Q: The target is a bacterial carboxymuconolactone decarboxylase-like domain-containing protein, with this sequence: MSNEEARKRTQETAKRLFAGGAKLDPPYLLWREFDRDLANDFSMFITGNLYSRTVLTLPERQMVACAMLAALRAGDELRLHVNAALNVGCDPKKLAEVFFQVATYAGMPAVNEALHVYKEVLTERGQWPLK

The binder is a nanobody, numbered sequentially along its chain, and it starts as: QVQLQESGGGLVQAGGSLRLSCAASGRTDDINVMGWFRKAPGKEREFVAAILLFYDVTYYADSVKGRFAFSRDNAKNTVYLQMNSLKPEDTAVYYCVAGELSSGSLRYYKKYNYWGQGTQVTVSS

Co-folded model of the target and the binder:
Amino acid sequence: MSNEEARKRTQETAKRLFAGGAKLDPPYLLWREFDRDLANDFSMFITGNLYSRTVLTLPERQMVACAMLAALRAGDELRLHVNAALNVGCDPKKLAEVFFQVATYAGMPAVNEALHVYKEVLTERGQWPLK
Amino acid sequence: QVQLQESGGGLVQAGGSLRLSCAASGRTDDINVMGWFRKAPGKEREFVAAILLFYDVTYYADSVKGRFAFSRDNAKNTVYLQMNSLKPEDTAVYYCVAGELSSGSLRYYKKYNYWGQGTQVTVSS
Repeated sequence: MSNEEARKRTQETAKRLFAGGAKLDPPYLLWREFDRDLANDFSMFITGNLYSRTVLTLPERQMVACAMLAALRAGDELRLHVNAALNVGCDPKKLAEVFFQVATYAGMPAVNEALHVYKEVLTERGQWPLK
Repeated sequence: QVQLQESGGGLVQAGGSLRLSCAASGRTDDINVMGWFRKAPGKEREFVAAILLFYDVTYYADSVKGRFAFSRDNAKNTVYLQMNSLKPEDTAVYYCVAGELSSGSLRYYKKYNYWGQGTQVTVSS
């Protein structure tokens, strides 16, 4: 794949994930402070090459990402990906169920933290309460 | 080394629309963000919108979200700000900005190295 093709795919996928103006600065800017080439390479690999694959739909990929970030207790990164999941059309009730499922491997503290993040994001988006 | 030329400002009635344009020329390869700030008399410069060029993703001030739409023509190094449902509070000089931002908030005016001359937008009640 040419660099131009990878860049175009990155932009197309990023528009879907991060549309609507997230409040958080994208982590790409932080990566770029350390190394411009690595920031571009990681963005093209993750956003352009991985998240553009169709074996999982983009909503499915974001639900998987949210589950993993909840289990890792990575609250700031989780907030970014909850927004991405909602942007790409994840059913908000399905996303809630994903967070409850985290209990089976990471316990209720991880679930509770994820639900707090989720409620905050839904509130900011004007989507709380559900329904 | 980057020149920014705005156009599209003017006088409009409340509830109306305007479309601002900004064409970038010169050494544009190193800029990674373009955006819009506005300044009303007696107020600080206010962030309006920005686009992170690598991702082609836009960010908006809360005060304009849902009313303004930022877009870019990749082939022309030109960005646009479609301003709908305008309010008297939107009256300001609008500045196109560009920078090679390496960290921090896209919303901070001091992070931008290149500024256009500004275009006046006046919204009458």

Where do they meet?

A: On a mostly helical surface. The binder's CDR2 lies against target residues including Q11, A14, K15, Y28 and S43. CDR1 faces the target's R32 and R36, while CDR3 reaches L29, E33 and the loop around D25. All structures here are computed, and the outcomes are judged from those models rather than measured.

Q: What does N32S/L101S/L106I do? The binder's N32 rests against target R32, while in CDR3, L101 grazes target L29 and L106 leans on it.

A: Predicted affinity is higher, and this becomes the working design. S32 stays against R32, S101 brushes E33, and I106 makes a backbone hydrogen bond to D25. The binder's D29 and D30 gain backbone hydrogen bonds at the target's R32/R36 patch, while its E100 loses its salt bridges there. A smaller residue 32 may let CDR1 settle closer, but no mutation is isolated.

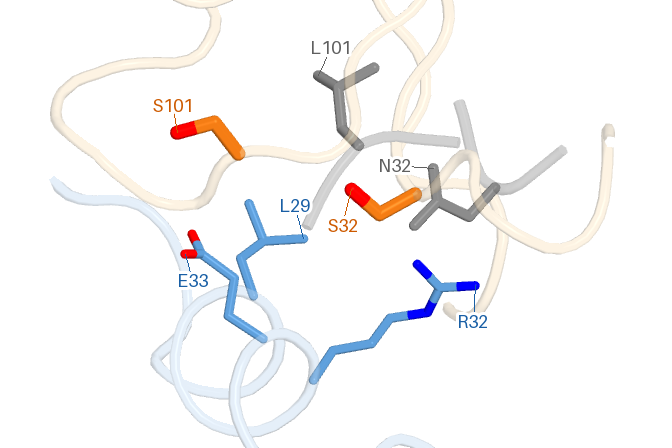
N32S and L101S near target L29, R32 and E33, with old side chains gray, new ones orange and target residues blue. Only one of the repeated predictions is pictured each time, with dashes for its possible hydrogen bonds; a bond that most other predictions lack is treated as absent in the text.

Q: And S32V/L52T/E100F? The binder's S32 meets target R32, L52 lies on P26 and L29, and E100 skims E33.

A: The mutant scores far below the working design, with no reliable placement on the target. Threonine may be too small and polar for the greasy patch under position 52, though either other mutation could be responsible.

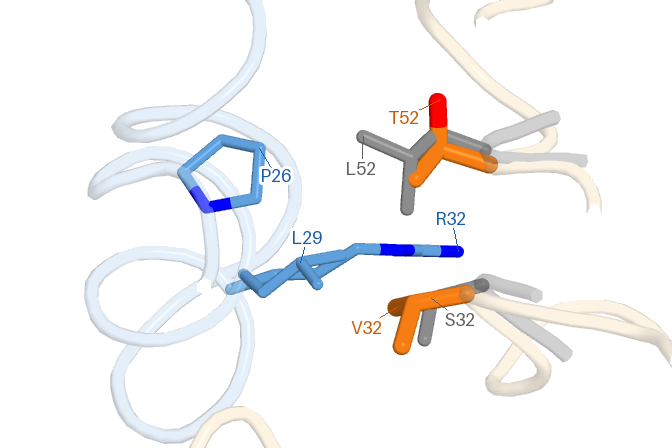
S32V and L52T beside target P26, L29 and R32.

Q: What about V57A/S105K? V57 nestles against target A14, K15 and F18, and S105 lightly touches K23 and D25.

A: Predicted affinity is much lower, and the binding arrangement becomes uncertain. Alanine probably gives up nonpolar contact with the helix, and the new lysine could be repelled by K23.

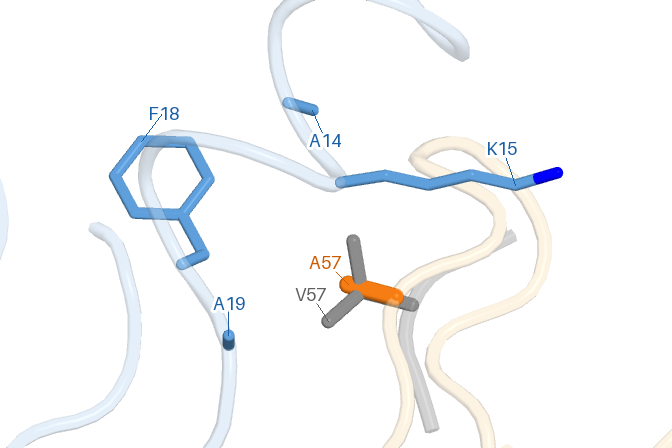
V57A with target A14, K15, F18 and A19.

Q: Y55F/V57Y changes that same valine, along with Y55, which contacts target T10, A14, F18, P26 and Y28 and hydrogen bonds to S43. How does it fare?

A: It scores far below the working design and has no convincing docked structure. Phenylalanine lacks the hydroxyl for hydrogen bonding, and tyrosine may crowd position 57. Either could explain the drop.

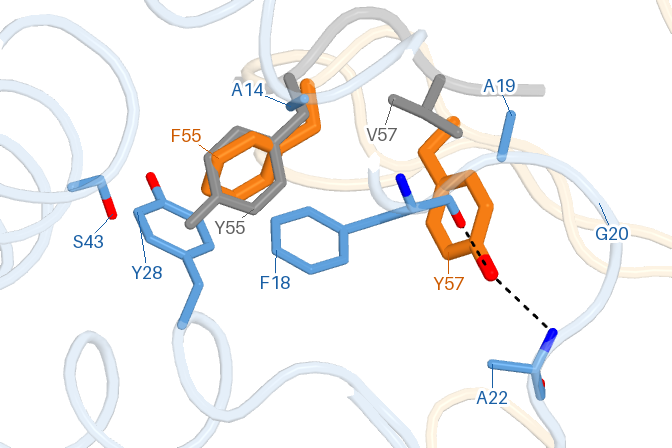
Y55F and V57Y among target residues including A14, F18, Y28 and S43.

Q: In E100D/G104R, the original CDR3 residues only graze the target, E100 at E33 and G104 at D25. What happens?

A: Predicted affinity is lower. D100 brushes R32, and R104 forms no salt bridge with D25. The binder's S102 loses its hydrogen bond to E33 and its contacts with L29 and L30, which suggests an unfavorable shift of the loop.

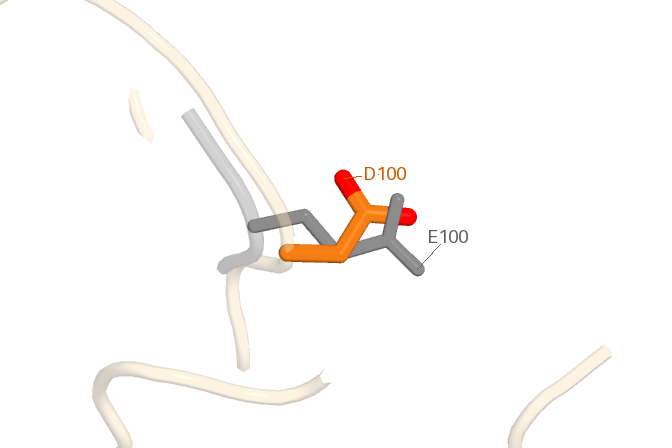
E100D, with no target residue near enough to be drawn.

Q: How about D30E/F54Y/D56W? D30 forms a salt bridge with target R36, and D56 with K15. F54 sits among R7, Y28, N40 and S43, its backbone hydrogen bonded to Q11.

A: This mutant falls far below the working design, and its position on the target is unresolved. Tryptophan removes the charge that pairs with K15 and adds bulk, a plausible cause, though the other mutations may contribute.

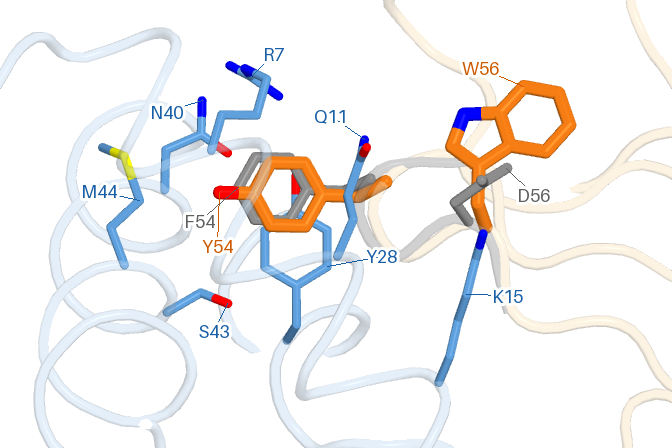
F54Y and D56W with target residues including R7, Q11, K15 and Y28.

Q: And V57Y/G104T, replacing the valine against target A14, K15 and F18 and the glycine at the edge of D25?

A: Predicted affinity is far lower, with no dependable model of the complex. Both mutants containing V57Y behave this way, hinting that the ring is too large, but it never appears alone.

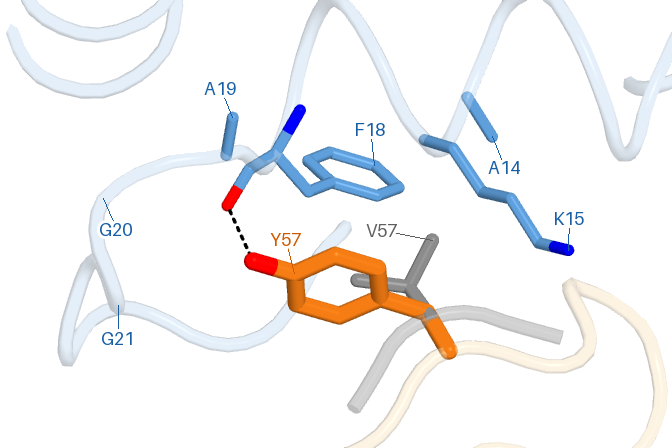
V57Y near target A14, K15, F18 and A19.

Q: What of D30T/D56Y/S102Y? D30 pairs with target R36 and D56 with K15, while S102 touches L29 and L30 and hydrogen bonds to E33.

A: It scores far below the working design and finds no clear way to sit on the target. Removing both acidic partners of these basic residues is a likely cost, and tyrosine may also be cramped at 102.

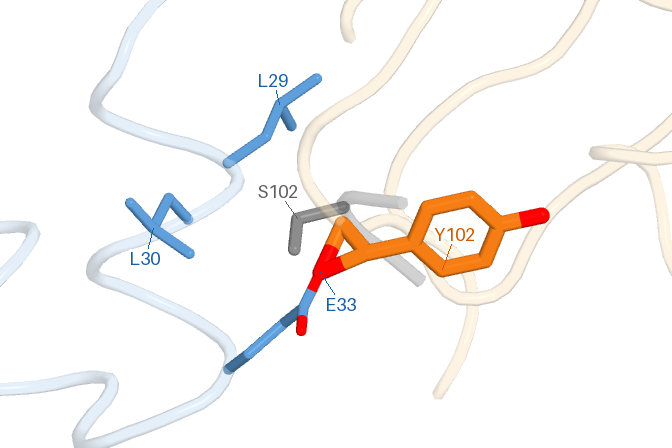
S102Y beside target L29, L30 and E33.

Q: F54N/S102A/S105G changes the ring among target R7, Y28, N40 and S43, the serine bonded to E33, and the serine skimming K23 and D25. What is the result?

A: Much lower predicted affinity, without a trustworthy placement. Asparagine cannot cover the surface that phenylalanine does, which may matter most, although alanine also removes a hydrogen-bonding hydroxyl.

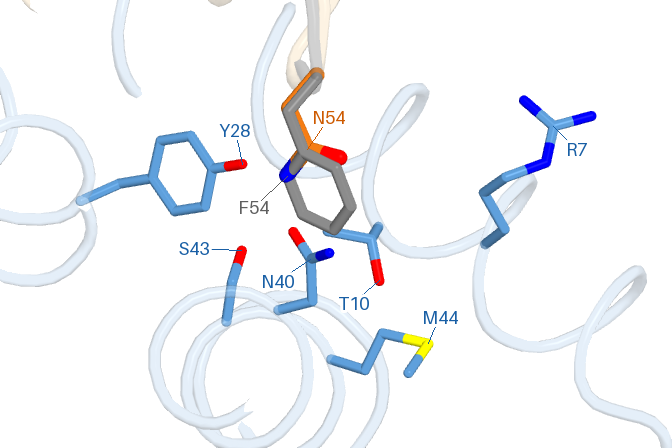
F54N with target residues including R7, Y28, N40 and S43.

Q: What does L52I/S101L do? L52 rests on target P26 and L29, and S101, which returns to leucine, just reaches E33.

A: The mutant scores above the working design and replaces it. I52 keeps those contacts and adds Y28, while L101 still only brushes E33. The binder's V33 now reaches L29, F54 reaches M44 and V57 reaches A19, though Y59 and S102 lose some contact. Isoleucine's branching may seat CDR2 more snugly, but the restored leucine could share the credit.

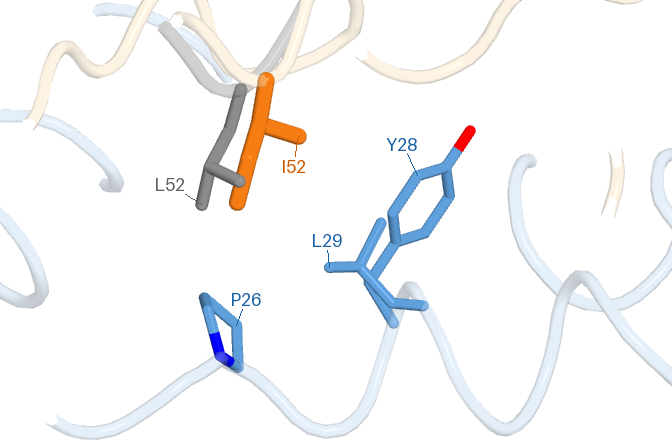
L52I against target P26, Y28 and L29.

Q: And S102V/K111S? S102 now only grazes target L29 and E33, and K111 has no lasting contact with the target.

A: Predicted affinity is higher, so both mutations join the working design. V102 touches the same residues just as lightly, S111 stays clear, and the binder's D29 loses its backbone hydrogen bond to R32. The contacts do not explain the gain.

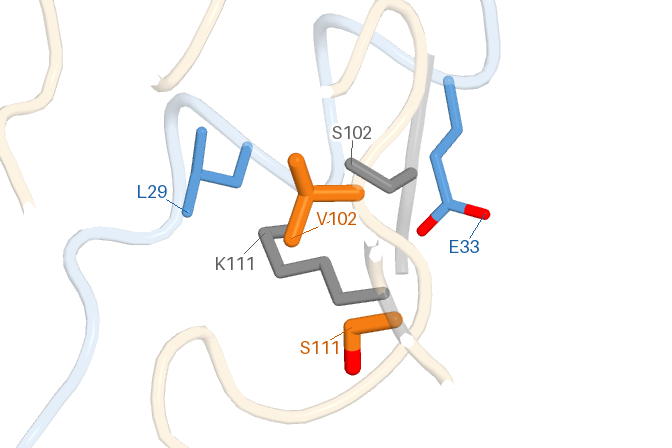
S102V near target L29 and E33.

Q: What about F54E/Y59E? F54 contacts target R7, Y28, N40, S43 and M44, and Y59 hydrogen bonds to the backbone of F18.

A: It scores far below the working design. E54 gains a salt bridge with R7 and keeps Y28 and the backbone bond to Q11, but loses N40, S43 and M44. E59 loses the hydrogen bond, and the binder's D62 loses a salt bridge with K23. The new charge pair apparently cannot make up for what the rings provide.

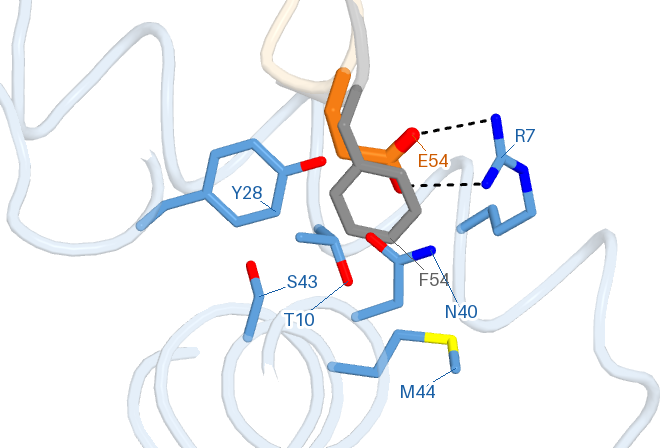
F54E with target residues including R7, Y28, N40 and M44.

Q: In T58I/Y108R, neither original residue consistently touches the target. How does it compare?

A: Predicted affinity is essentially unchanged, and the working design stays. Neither new residue makes steady contact, which probably explains the tolerance. The binder's S32 and E100 gain hydrogen bonds to target R32 without evident benefit.

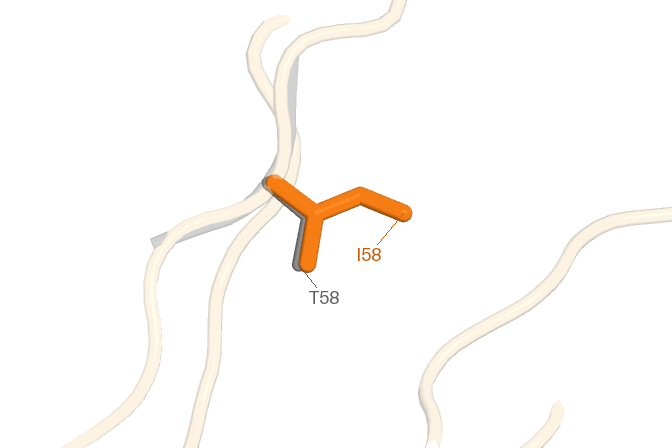
T58I, with no target residue close enough to show.

Q: And I31F/Y108R, pairing the same mutation away from the interface with one at I31, which skims target R32?

A: It scores about level with the working design and is not kept. F31 also only skims R32, and R108 stays clear. Small gains from the binder's E100 and L101 at R32 and E33 make no apparent difference.

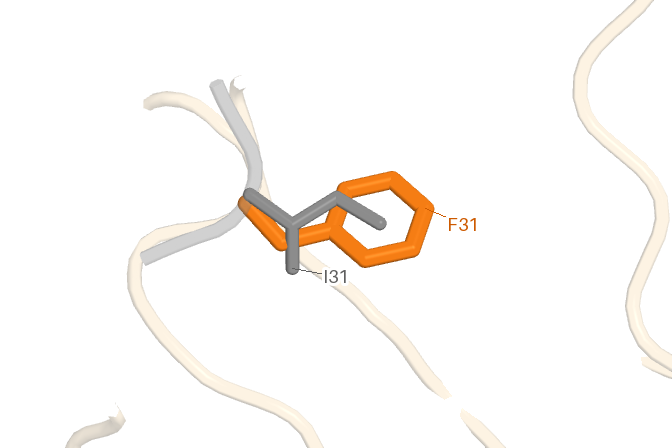
I31F, with no target residue within drawing range.

Q: What does I31Y/F54Y/V57I do? I31 grazes target R32, F54 spans R7, Y28, N40, S43 and M44, and V57 lies against A14, K15 and A19.

A: Predicted affinity is lower. Y31 remains marginal, and I57 adds F18. Y54 hydrogen bonds to the backbone of N40 but loses S43 and M44. The binder's D30 loses its bonds to R32 and R36, and I52 loses Y28. The added bulk may push the nanobody out of position.

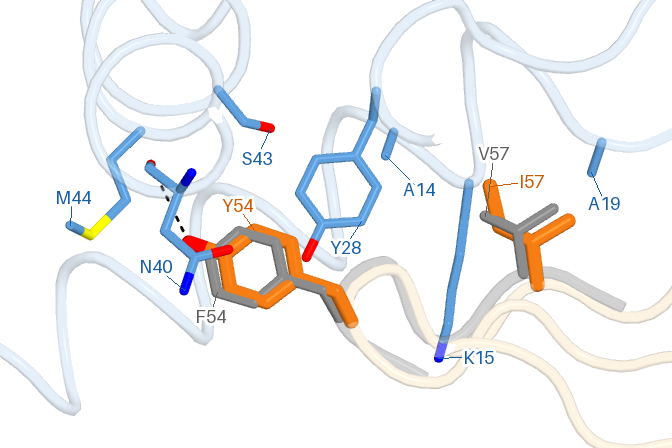
F54Y and V57I with target residues including A14, K15, Y28 and N40.

Q: How about L101Y/S103R? L101 lightly touches target R32 and E33, and S103 brushes E33.

A: The mutant scores below the working design. Y101 presses against R32 and E33, and R103 forms a salt bridge with E33. However, V57 loses A19 and Y59 loses its hydrogen bond to F18, so the CDR3 gains may come at CDR2's expense.

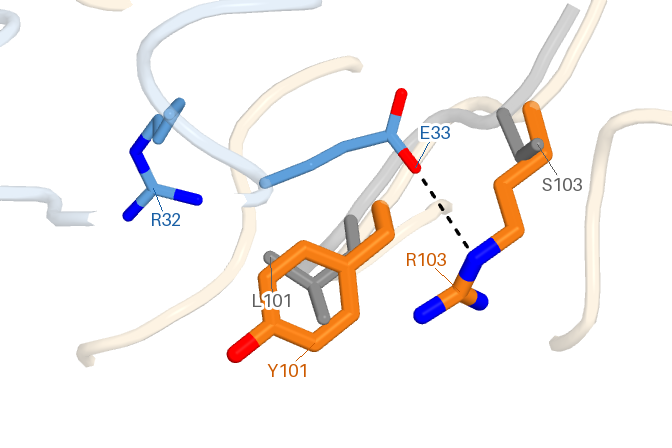
L101Y and S103R facing target R32 and E33.

Q: Which design is best overall?

A: The one carrying N32S/L52I/S102V/L106I/K111S. Its predicted affinity is far higher than the start's, and its interface is modelled with confidence. Its sequence is: QVQLQESGGGLVQAGGSLRLSCAASGRTDDISVMGWFRKAPGKEREFVAAIILFYDVTYYADSVKGRFAFSRDNAKNTVYLQMNSLKPEDTAVYYCVAGELVSGSIRYYKSYNYWGQGTQVTVSS

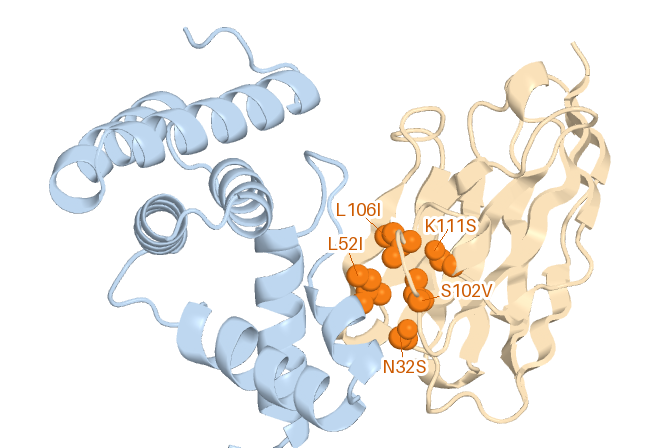
The final complex, with the target pale blue, the binder pale orange and side chains that differ from the start as orange spheres.

Q: What does this target want from a binder?

A: The predictions favor a closely fitted, largely nonpolar CDR2: isoleucine at 52 against target P26, Y28 and L29, phenylalanine at 54 reaching M44, tyrosine at 55 bonding to S43, compact valine at 57, and tyrosine at 59 bonding to the F18 backbone. Around it, they favor acidic binder residues at 30, 56 and 62, opposite target R36, K15 and K23, and a small serine at 32. In CDR3, I106 and R107 hold the target's D25.

They disfavor mutants that put polar residues in place of F54, shrink or enlarge V57, or remove the charge at 56. New salt bridges do not pay when CDR2 contacts are lost, while binder positions 58 and 108 appear tolerant. Since the mutations come in combinations, each single-position preference remains an inference.